User: What surface of the target does the binder cover?

Advisor: In the model, it covers a patch of helices and neighboring loops on a HicA family toxin, from a type II toxin-antitoxin system of Enterobacteriaceae. Every structure and binding outcome here is computed, and none is measured.

User: Here are the sequences, each numbered sequentially along its chain.

Target: MALNTLIQTQHLCCILNLLCYYNSIINEQEDSVKYSEFLRWLKSQGVTIENARGGGSHRKATINGRMSIFPFHGSKEIPEGTRKSIIKDLGL

Starting nanobody: QVQLQESGGGLVQAGGSLRLSCAKSGRGYTVIRMGWFRQAPGKEREFVAAIDLFTGKTNYADSVKGRFTILRDKGMNTAYLQMNSLEPEDTAVYYCAALAMSEDDDSPTVFWGQGTQVTVSS

The two are predicted to dock like this:
């Protein structure tokens, strides 16, 4: 059941792979997730956000004994790699 | 306010496929998850599928697992529901839903679309 669905999705994604690839290139060029939006998403997941020790722009995010510290740049775009790294650190 | 625009509903034969789309617009909220619910005549609205816009993680109702796939675009503005191997029991009004957090006070809110009819004939 699940395998047949994955195979069917892969066949559609082969024809749509050119469309998905084209759309992915366009979407990556238009990736505009802001630090503030990401922080809000983190809060929605139950992550605790604190200012990092010593002040400044850094935030300390914690959940389930896991932690990530990262600079917070407000309404600026957060790079996708940075966002994914923080998610991985927190086990989300 | 977040506004949700659904499209892609219609009439299809059993065993067929449809793809629903839901585009979000508006300001003041960060949308966290998008999903689909459905309501058949005389029944309560039921969960179908949802996707987290930041991780891509998905959840499905047992009744649609293996047949339906929820997808999102990289711009985080549109969710899609690919419905394969449709059965007459899938006939319902399908509603897009968005779980969003207020940018003013981080309070959660759910927004709903107007619904789109899906009819699966024998």
């Amino acid at each position: 059941m699940a395998l047949n669905t994955l195979i069917q999705t892969q066949h559609l994604c082969c024809i749509l792979n050119l469309l998905c690839y084209y759309n992915s290139i366009i979407n990556e060029q238009e990736d505009s997730v802001k630090y503030s939006e990401f922080l809000r998403w983190l809060k929605s997941q139950g992550v605790t956000i604190e200012n990092a020790r010593g002040g400044g722009s850094h935030r300390k995010a914690t959940i389930n004994g896991r932690m990530s510290i990262f600079p917070f740049h407000g309404s600026k775009e957060i790079p996708e790699g940075t966002r994914k790294s923080i998610i991985k650190d927190l086990g989300l | 306010q977040v506004q949700l625009q659904e499209s892609g509903g219609g009439l299809v034969q059993a065993g067929g496929s449809l793809r629903l789309s839901c585009a979000k617009s508006g300001r003041g909220y960060t949308v966290i998850r998008m999903g689909w619910f459905r309501q058949a005549p005389g029944k309560e609205r039921e969960f179908v599928a949802a996707i987290d816009l930041f991780t891509g993680k998905t959840n499905y109702a047992d009744s649609v697992k293996g047949r339906f796939t929820i997808l999102r675009d990289k711009g985080m503005n549109t969710a899609y529901l690919q419905m394969n191997s449709l059965e007459p029991e899938d006939t319902a009004v399908y509603y897009c839903a968005a779980l969003a957090m207020s940018e003013d006070d981080d309070s959660p809110t759910v927004f709903w679309g107007q619904g789109t009819q899906v009819t699966v004939s024998s």

Each trial changes the binder and is compared with the parent, the best design so far. Should I prioritize isoleucine 32 to threonine, in CDR1?

Advisor: There is no particular reason to, as predicted binding is about the same. The side chain becomes smaller and more polar, but neither design has a reliable pose on the target, so there are no contacts to compare. The start remains the parent.

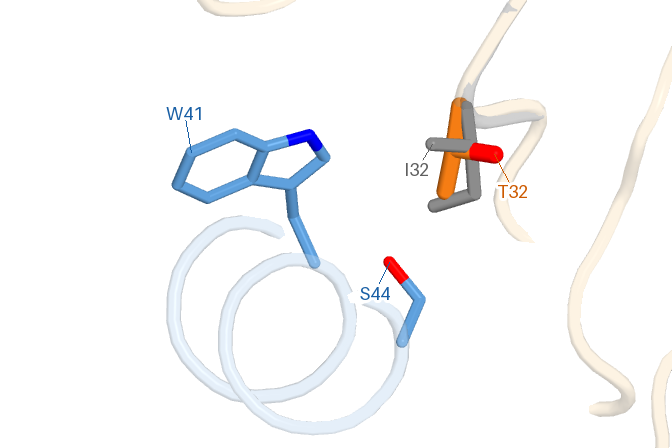
Isoleucine 32 to threonine near target Trp41 and Ser44, with the old binder laid onto the new pose, the old side chain gray, the new one orange and target residues blue. Here and below, any dashes link polar atoms that lie close in one sampled model; some don't hold up in repeat predictions, and the text doesn't count them.

User: Is aspartate 52 to glutamate, in CDR2, worth pursuing?

Advisor: No, it is predicted to bind worse, and the parent stays. Glutamate keeps the negative charge but carries it one carbon farther out. Length may therefore matter here, though neither design docks convincingly enough to show why.

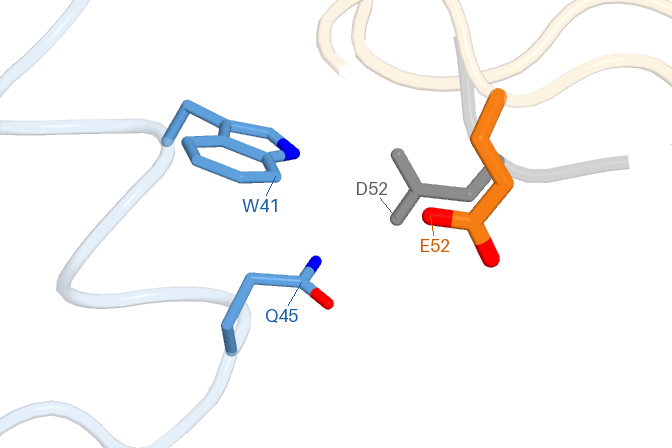
Aspartate 52 to glutamate, with target Trp41 and Gln45.

User: Report the expected outcome of threonine 55 to serine, also in CDR2.

Advisor: It is likely comparable to the parent and is not kept. Serine retains the hydroxyl and drops a methyl group, and the binder's placement is uncertain with either.

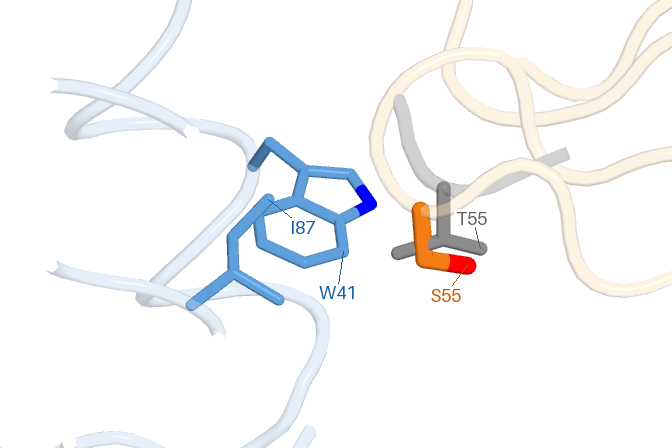
Threonine 55 to serine, with target Trp41 and Ile87.

User: Does methionine 101 to aspartate, in CDR3, bind less or more avidly than the parent?

Advisor: Less avidly, by prediction, so it is dropped. A flexible, nonpolar side chain becomes a short, charged one that is costlier to bury. That might explain the loss, but there is no dependable pose to check it against.

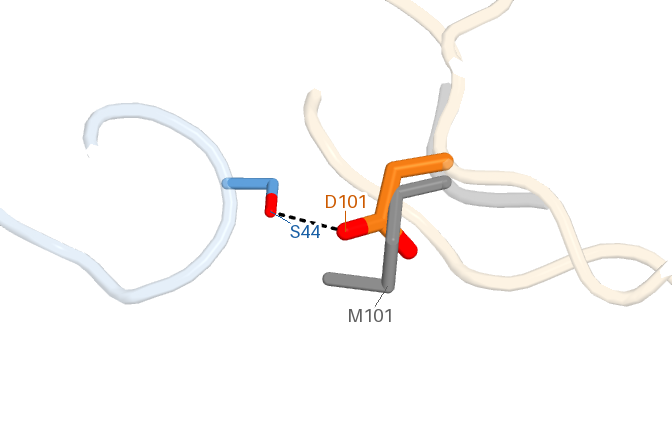
Methionine 101 to aspartate near target Ser44, with the old binder laid onto the new pose.

User: Should I prioritize glutamate 103 to arginine, in the same loop?

Advisor: No, predicted binding falls, and the start is still the parent. The change turns a negative charge positive. Both poses are uncertain, so I cannot tie the loss to any contact.

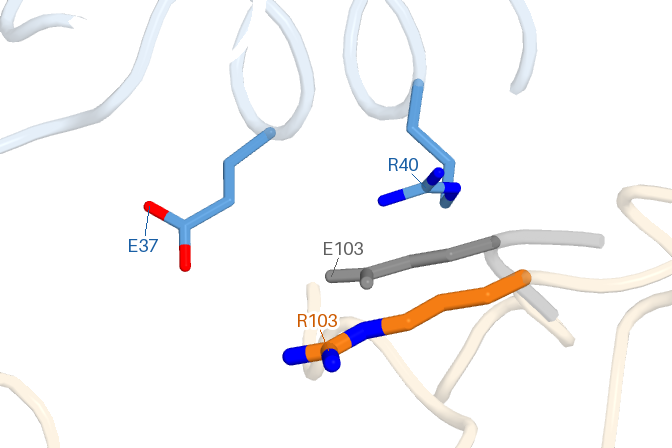
Glutamate 103 to arginine, with target Glu37 and Arg40.

User: Is glycine 56 to arginine, in CDR2, worth pursuing?

Advisor: Yes, it is predicted to bind better and becomes the parent. The glycine design has no reliable pose, whereas this one does, with binder Arg56 forming a salt bridge to Asp31 in a target loop. A long, positive side chain reaching that acidic loop plausibly helps settle the binder.

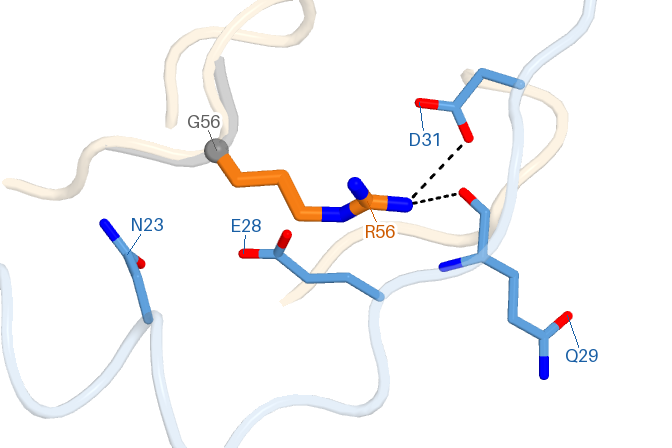
Glycine 56 to arginine near target Asn23, Glu28, Gln29 and Asp31, with the old binder laid onto the new pose.

User: Report the expected outcome of threonine 30 to isoleucine, in CDR1, together with arginine 56 to lysine.

Advisor: Binding is likely much impaired, and neither change is kept. In the parent, binder Thr30 rests against target Glu37 and Arg40 and hydrogen-bonds to Arg40, while binder Arg56 pairs with target Asp31. The variant has no convincing pose. Isoleucine lacks the hydroxyl, and lysine keeps the charge but offers fewer hydrogen-bond donors than arginine. Either or both could be responsible.

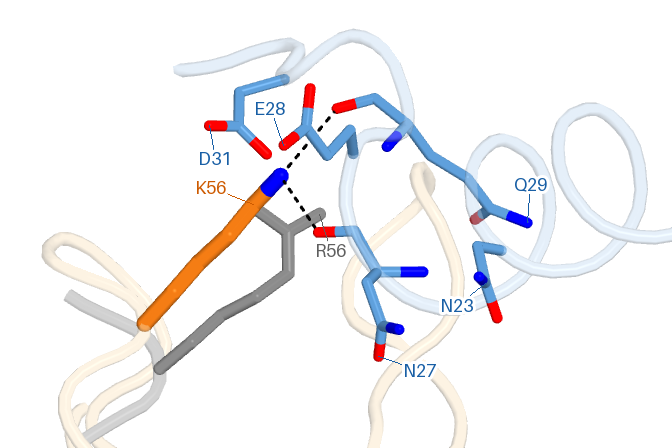
Arginine 56 to lysine, with target Asn23, Asn27, Glu28, Gln29 and Asp31.

User: Does threonine 30 to lysine, with threonine 58 to phenylalanine in CDR2, bind less or more avidly?

Advisor: Less avidly in the prediction, so the parent stands. The pose again becomes uncertain. Lysine would put a positive charge where binder Thr30 hydrogen-bonds to the positive target Arg40. Phenylalanine adds a bulky ring where binder Thr58 only grazes target Leu19 and Asn23. Both pairs that replace Thr30 lose ground, which hints that it matters, but neither isolates it.

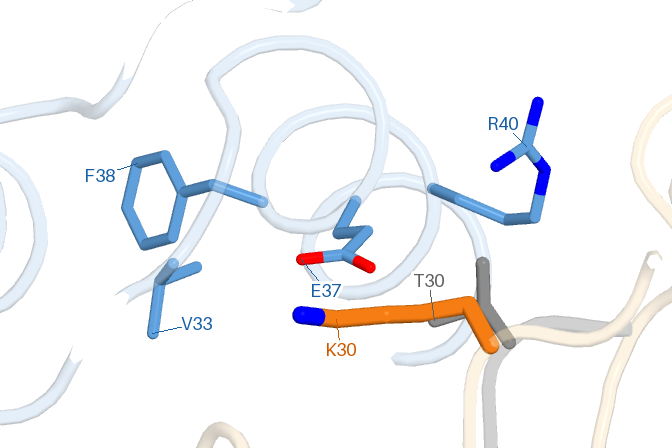
Threonine 30 to lysine near target Val33, Glu37, Phe38 and Arg40, with the variant laid onto the earlier design's pose.

User: Should I prioritize isoleucine 32 to leucine?

Advisor: No, predicted binding falls, and isoleucine stays. Binder Ile32 lies against target Trp41 and Ser44, while the leucine variant cannot be placed with confidence. Leucine is similarly hydrophobic but branches farther from the backbone, so it may fit less well in this parent.

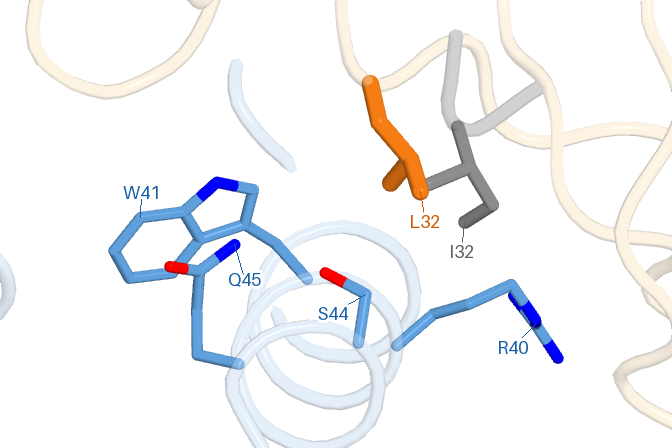
Isoleucine 32 to leucine, with target Arg40, Trp41, Ser44 and Gln45.

User: Is lysine 57 to arginine in CDR2, with proline 108 to isoleucine in CDR3, worth pursuing?

Advisor: Yes, the pair is predicted to bind better, and both enter the new parent. Binder Lys57 only brushes target Asn23 and Leu92, whereas Arg57 hydrogen-bonds to the Leu92 backbone, a job that suits arginine's several donors. Position 108 has no lasting target contact with either residue, though losing proline could alter the loop's shape. The pose also shifts, bringing binder Met76 against target Val33. The gain cannot be credited to either change alone.

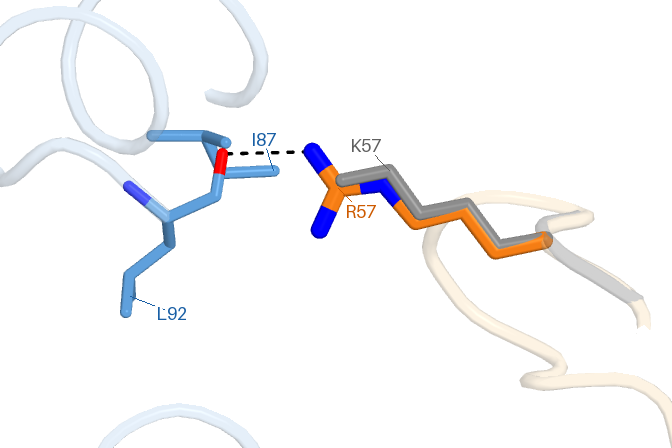
Lysine 57 to arginine near target Ile87 and Leu92, with the old binder laid onto the new pose.

User: Report the expected outcome of aspartate 52 to asparagine.

Advisor: Binding is likely much impaired, so aspartate stays. Binder Asp52 sits against target Trp41 and hydrogen-bonds to it, and with asparagine no reliable pose remains. The two are nearly the same size, but the neutral amide is a weaker acceptor, so the charged carboxylate may be what holds the tryptophan's ring NH.

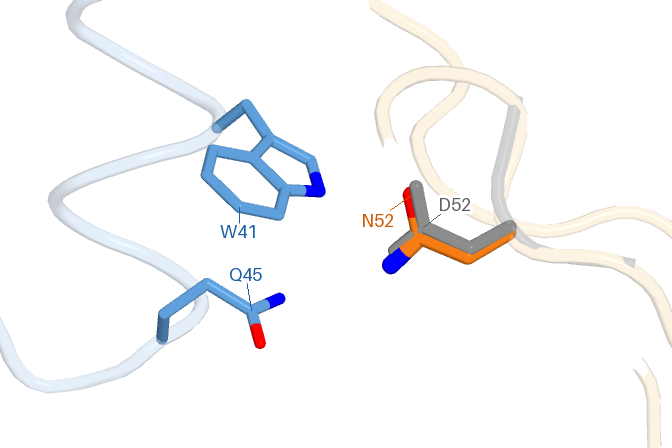
Aspartate 52 to asparagine near target Trp41 and Gln45, with the variant laid onto the earlier design's pose.

User: Does valine 110 to threonine, in CDR3, bind less or more avidly?

Advisor: More avidly, by prediction, and it becomes the parent. Threonine keeps valine's shape while swapping a methyl for a hydroxyl. Neither residue touches the target consistently, so the contacts do not explain the gain.

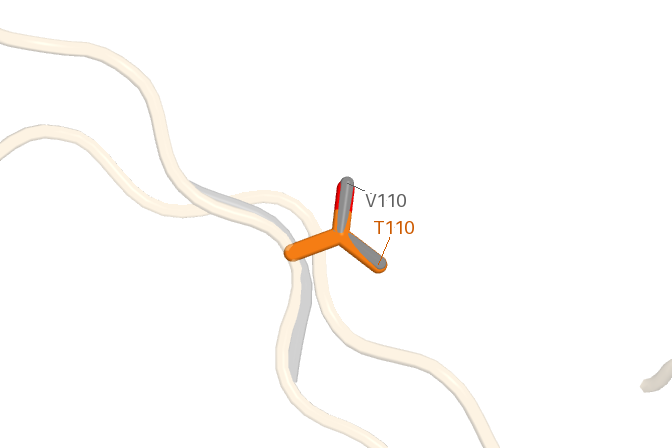
Valine 110 to threonine, with no target residue close enough to be drawn.

User: Should I prioritize aspartate 52 to threonine?

Advisor: No, predicted binding falls sharply, and the parent is unchanged. The parent's hydrogen bond and packing with target Trp41 give way to an uncertain pose. Threonine is shorter, branched and neutral. Together with the glutamate and asparagine results, this suggests that the position needs both aspartate's charge and its reach.

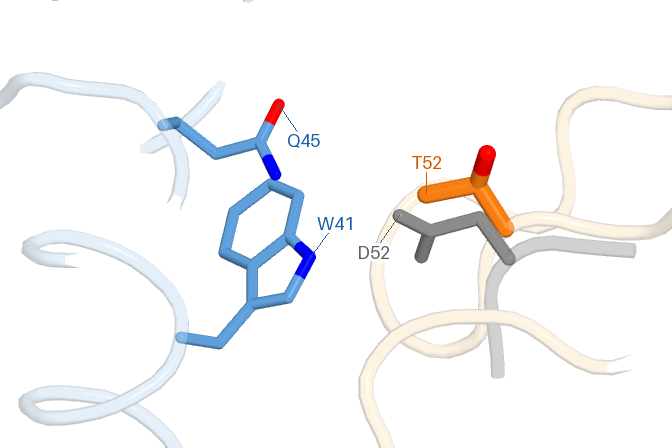
Aspartate 52 to threonine, with target Trp41 and Gln45.

User: Is aspartate 52 to asparagine worth pursuing alongside serine 102 to lysine, in CDR3?

Advisor: No, the pair is predicted to bind far worse and is dropped. Binder Asp52 bonds to target Trp41 and binder Ser102 lightly touches target Arg40, but the variant has no dependable pose. Lysine might repel Arg40. However, asparagine alone causes a large loss on the previous parent, so all I can say of lysine is that it offers no rescue.

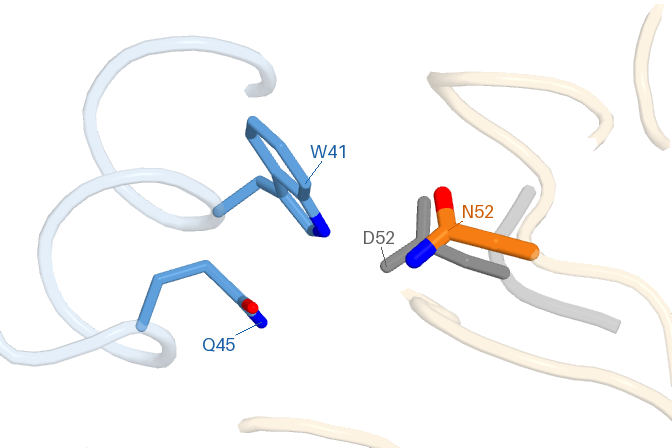
Aspartate 52 to asparagine, with target Trp41 and Gln45.

User: Report the expected outcome of isoleucine 32 to leucine on the current parent.

Advisor: It is likely comparable, so isoleucine is retained. Binder Leu32 lies against target Trp41 and Ser44, just as Ile32 does. The pose shifts, and binder Arg56 gains a salt bridge with target Glu80 while coming close to the like-charged target Arg83, effects that may offset each other. The same change hurts an earlier parent, so its cost seems to depend on the rest of the binder.

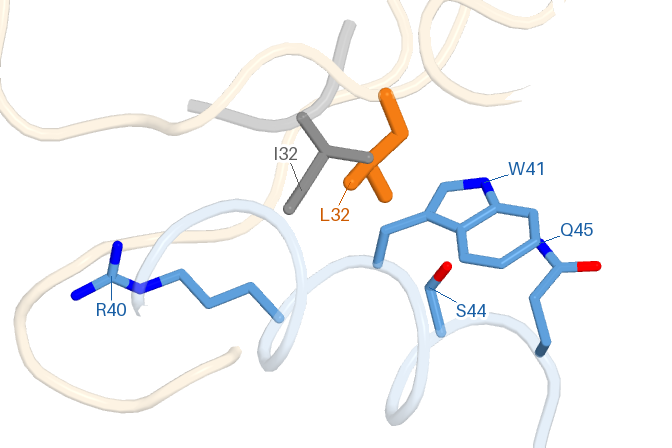
Isoleucine 32 to leucine, with target Arg40, Trp41, Ser44 and Gln45.

User: Does arginine 56 to tyrosine bind less or more avidly?

Advisor: About equally avidly in the prediction, and arginine stays. In this parent, binder Arg56 makes only glancing contact with target Asp31, while Tyr56 hydrogen-bonds to target Arg83. The earlier salt bridge has faded, so a positive charge here appears dispensable when another large, polar side chain can find a partner.

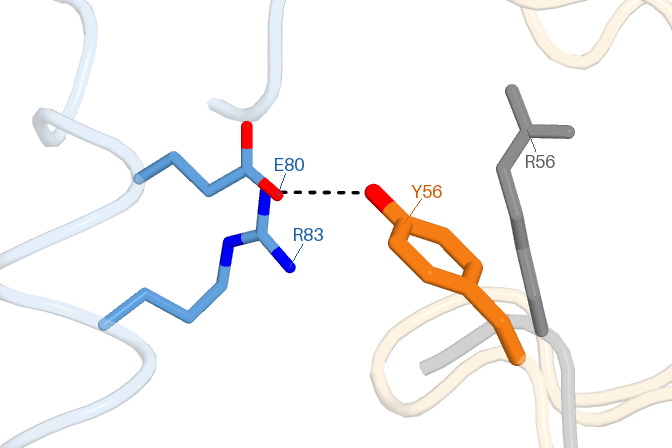
Arginine 56 to tyrosine near target Glu80 and Arg83, with the old binder laid onto the new pose.

User: Which design is best overall?

Advisor: The best carries glycine 56 to arginine, lysine 57 to arginine, proline 108 to isoleucine and valine 110 to threonine. It is predicted to bind far better than the start, with moderate confidence in the interface.

Its sequence is: QVQLQESGGGLVQAGGSLRLSCAKSGRGYTVIRMGWFRQAPGKEREFVAAIDLFTRRTNYADSVKGRFTILRDKGMNTAYLQMNSLEPEDTAVYYCAALAMSEDDDSITTFWGQGTQVTVSS

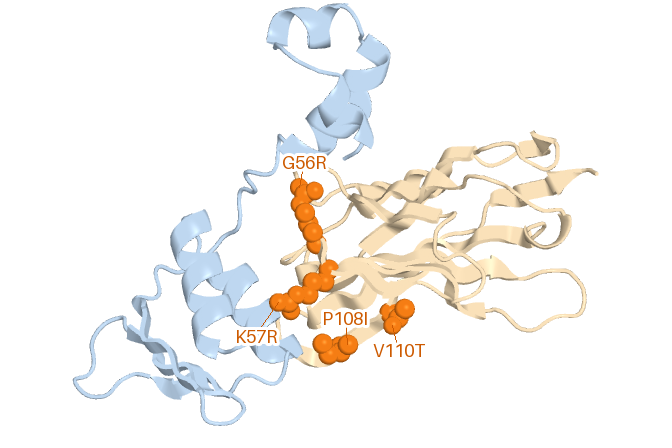
The whole final complex, with the target pale blue, the binder pale orange and the side chains that differ from the start as orange spheres.

User: What does this target want from a binder?

Advisor: The predictions favor a close fit around target Trp41. Binder Asp52 hydrogen-bonds to it, and binder Ile32, Phe54 and Thr55 lie against it. The aromatic Phe54, which no trial changes, also covers target Val33, Glu37 and Phe38, and its backbone bonds to target Arg83.

Along the Trp41 helix, the modelled interface uses the small, polar binder Thr30 against target Glu37 and Arg40, and the flexible binder Met101 against target Arg40, Lys43 and Ser44. Binder Glu103 also meets target Arg40, and binder Asp106 forms a salt bridge with target Lys43.

At the target's loops, long side chains are favored. In the binder's framework, Arg72 pairs with target Asp31, Lys74 rests on target Glu28 and Met76 on target Val33. Binder Arg57 reaches the target Leu92 backbone, and position 56 accepts arginine or tyrosine. Binder Ile108 and Thr110 are worth retaining, though neither has a steady target contact.

Above all, the predictions argue against replacing binder Asp52. More tentatively, they disfavor replacing Thr30, putting aspartate at 101, or adding positive charge near target Arg40 and Lys43.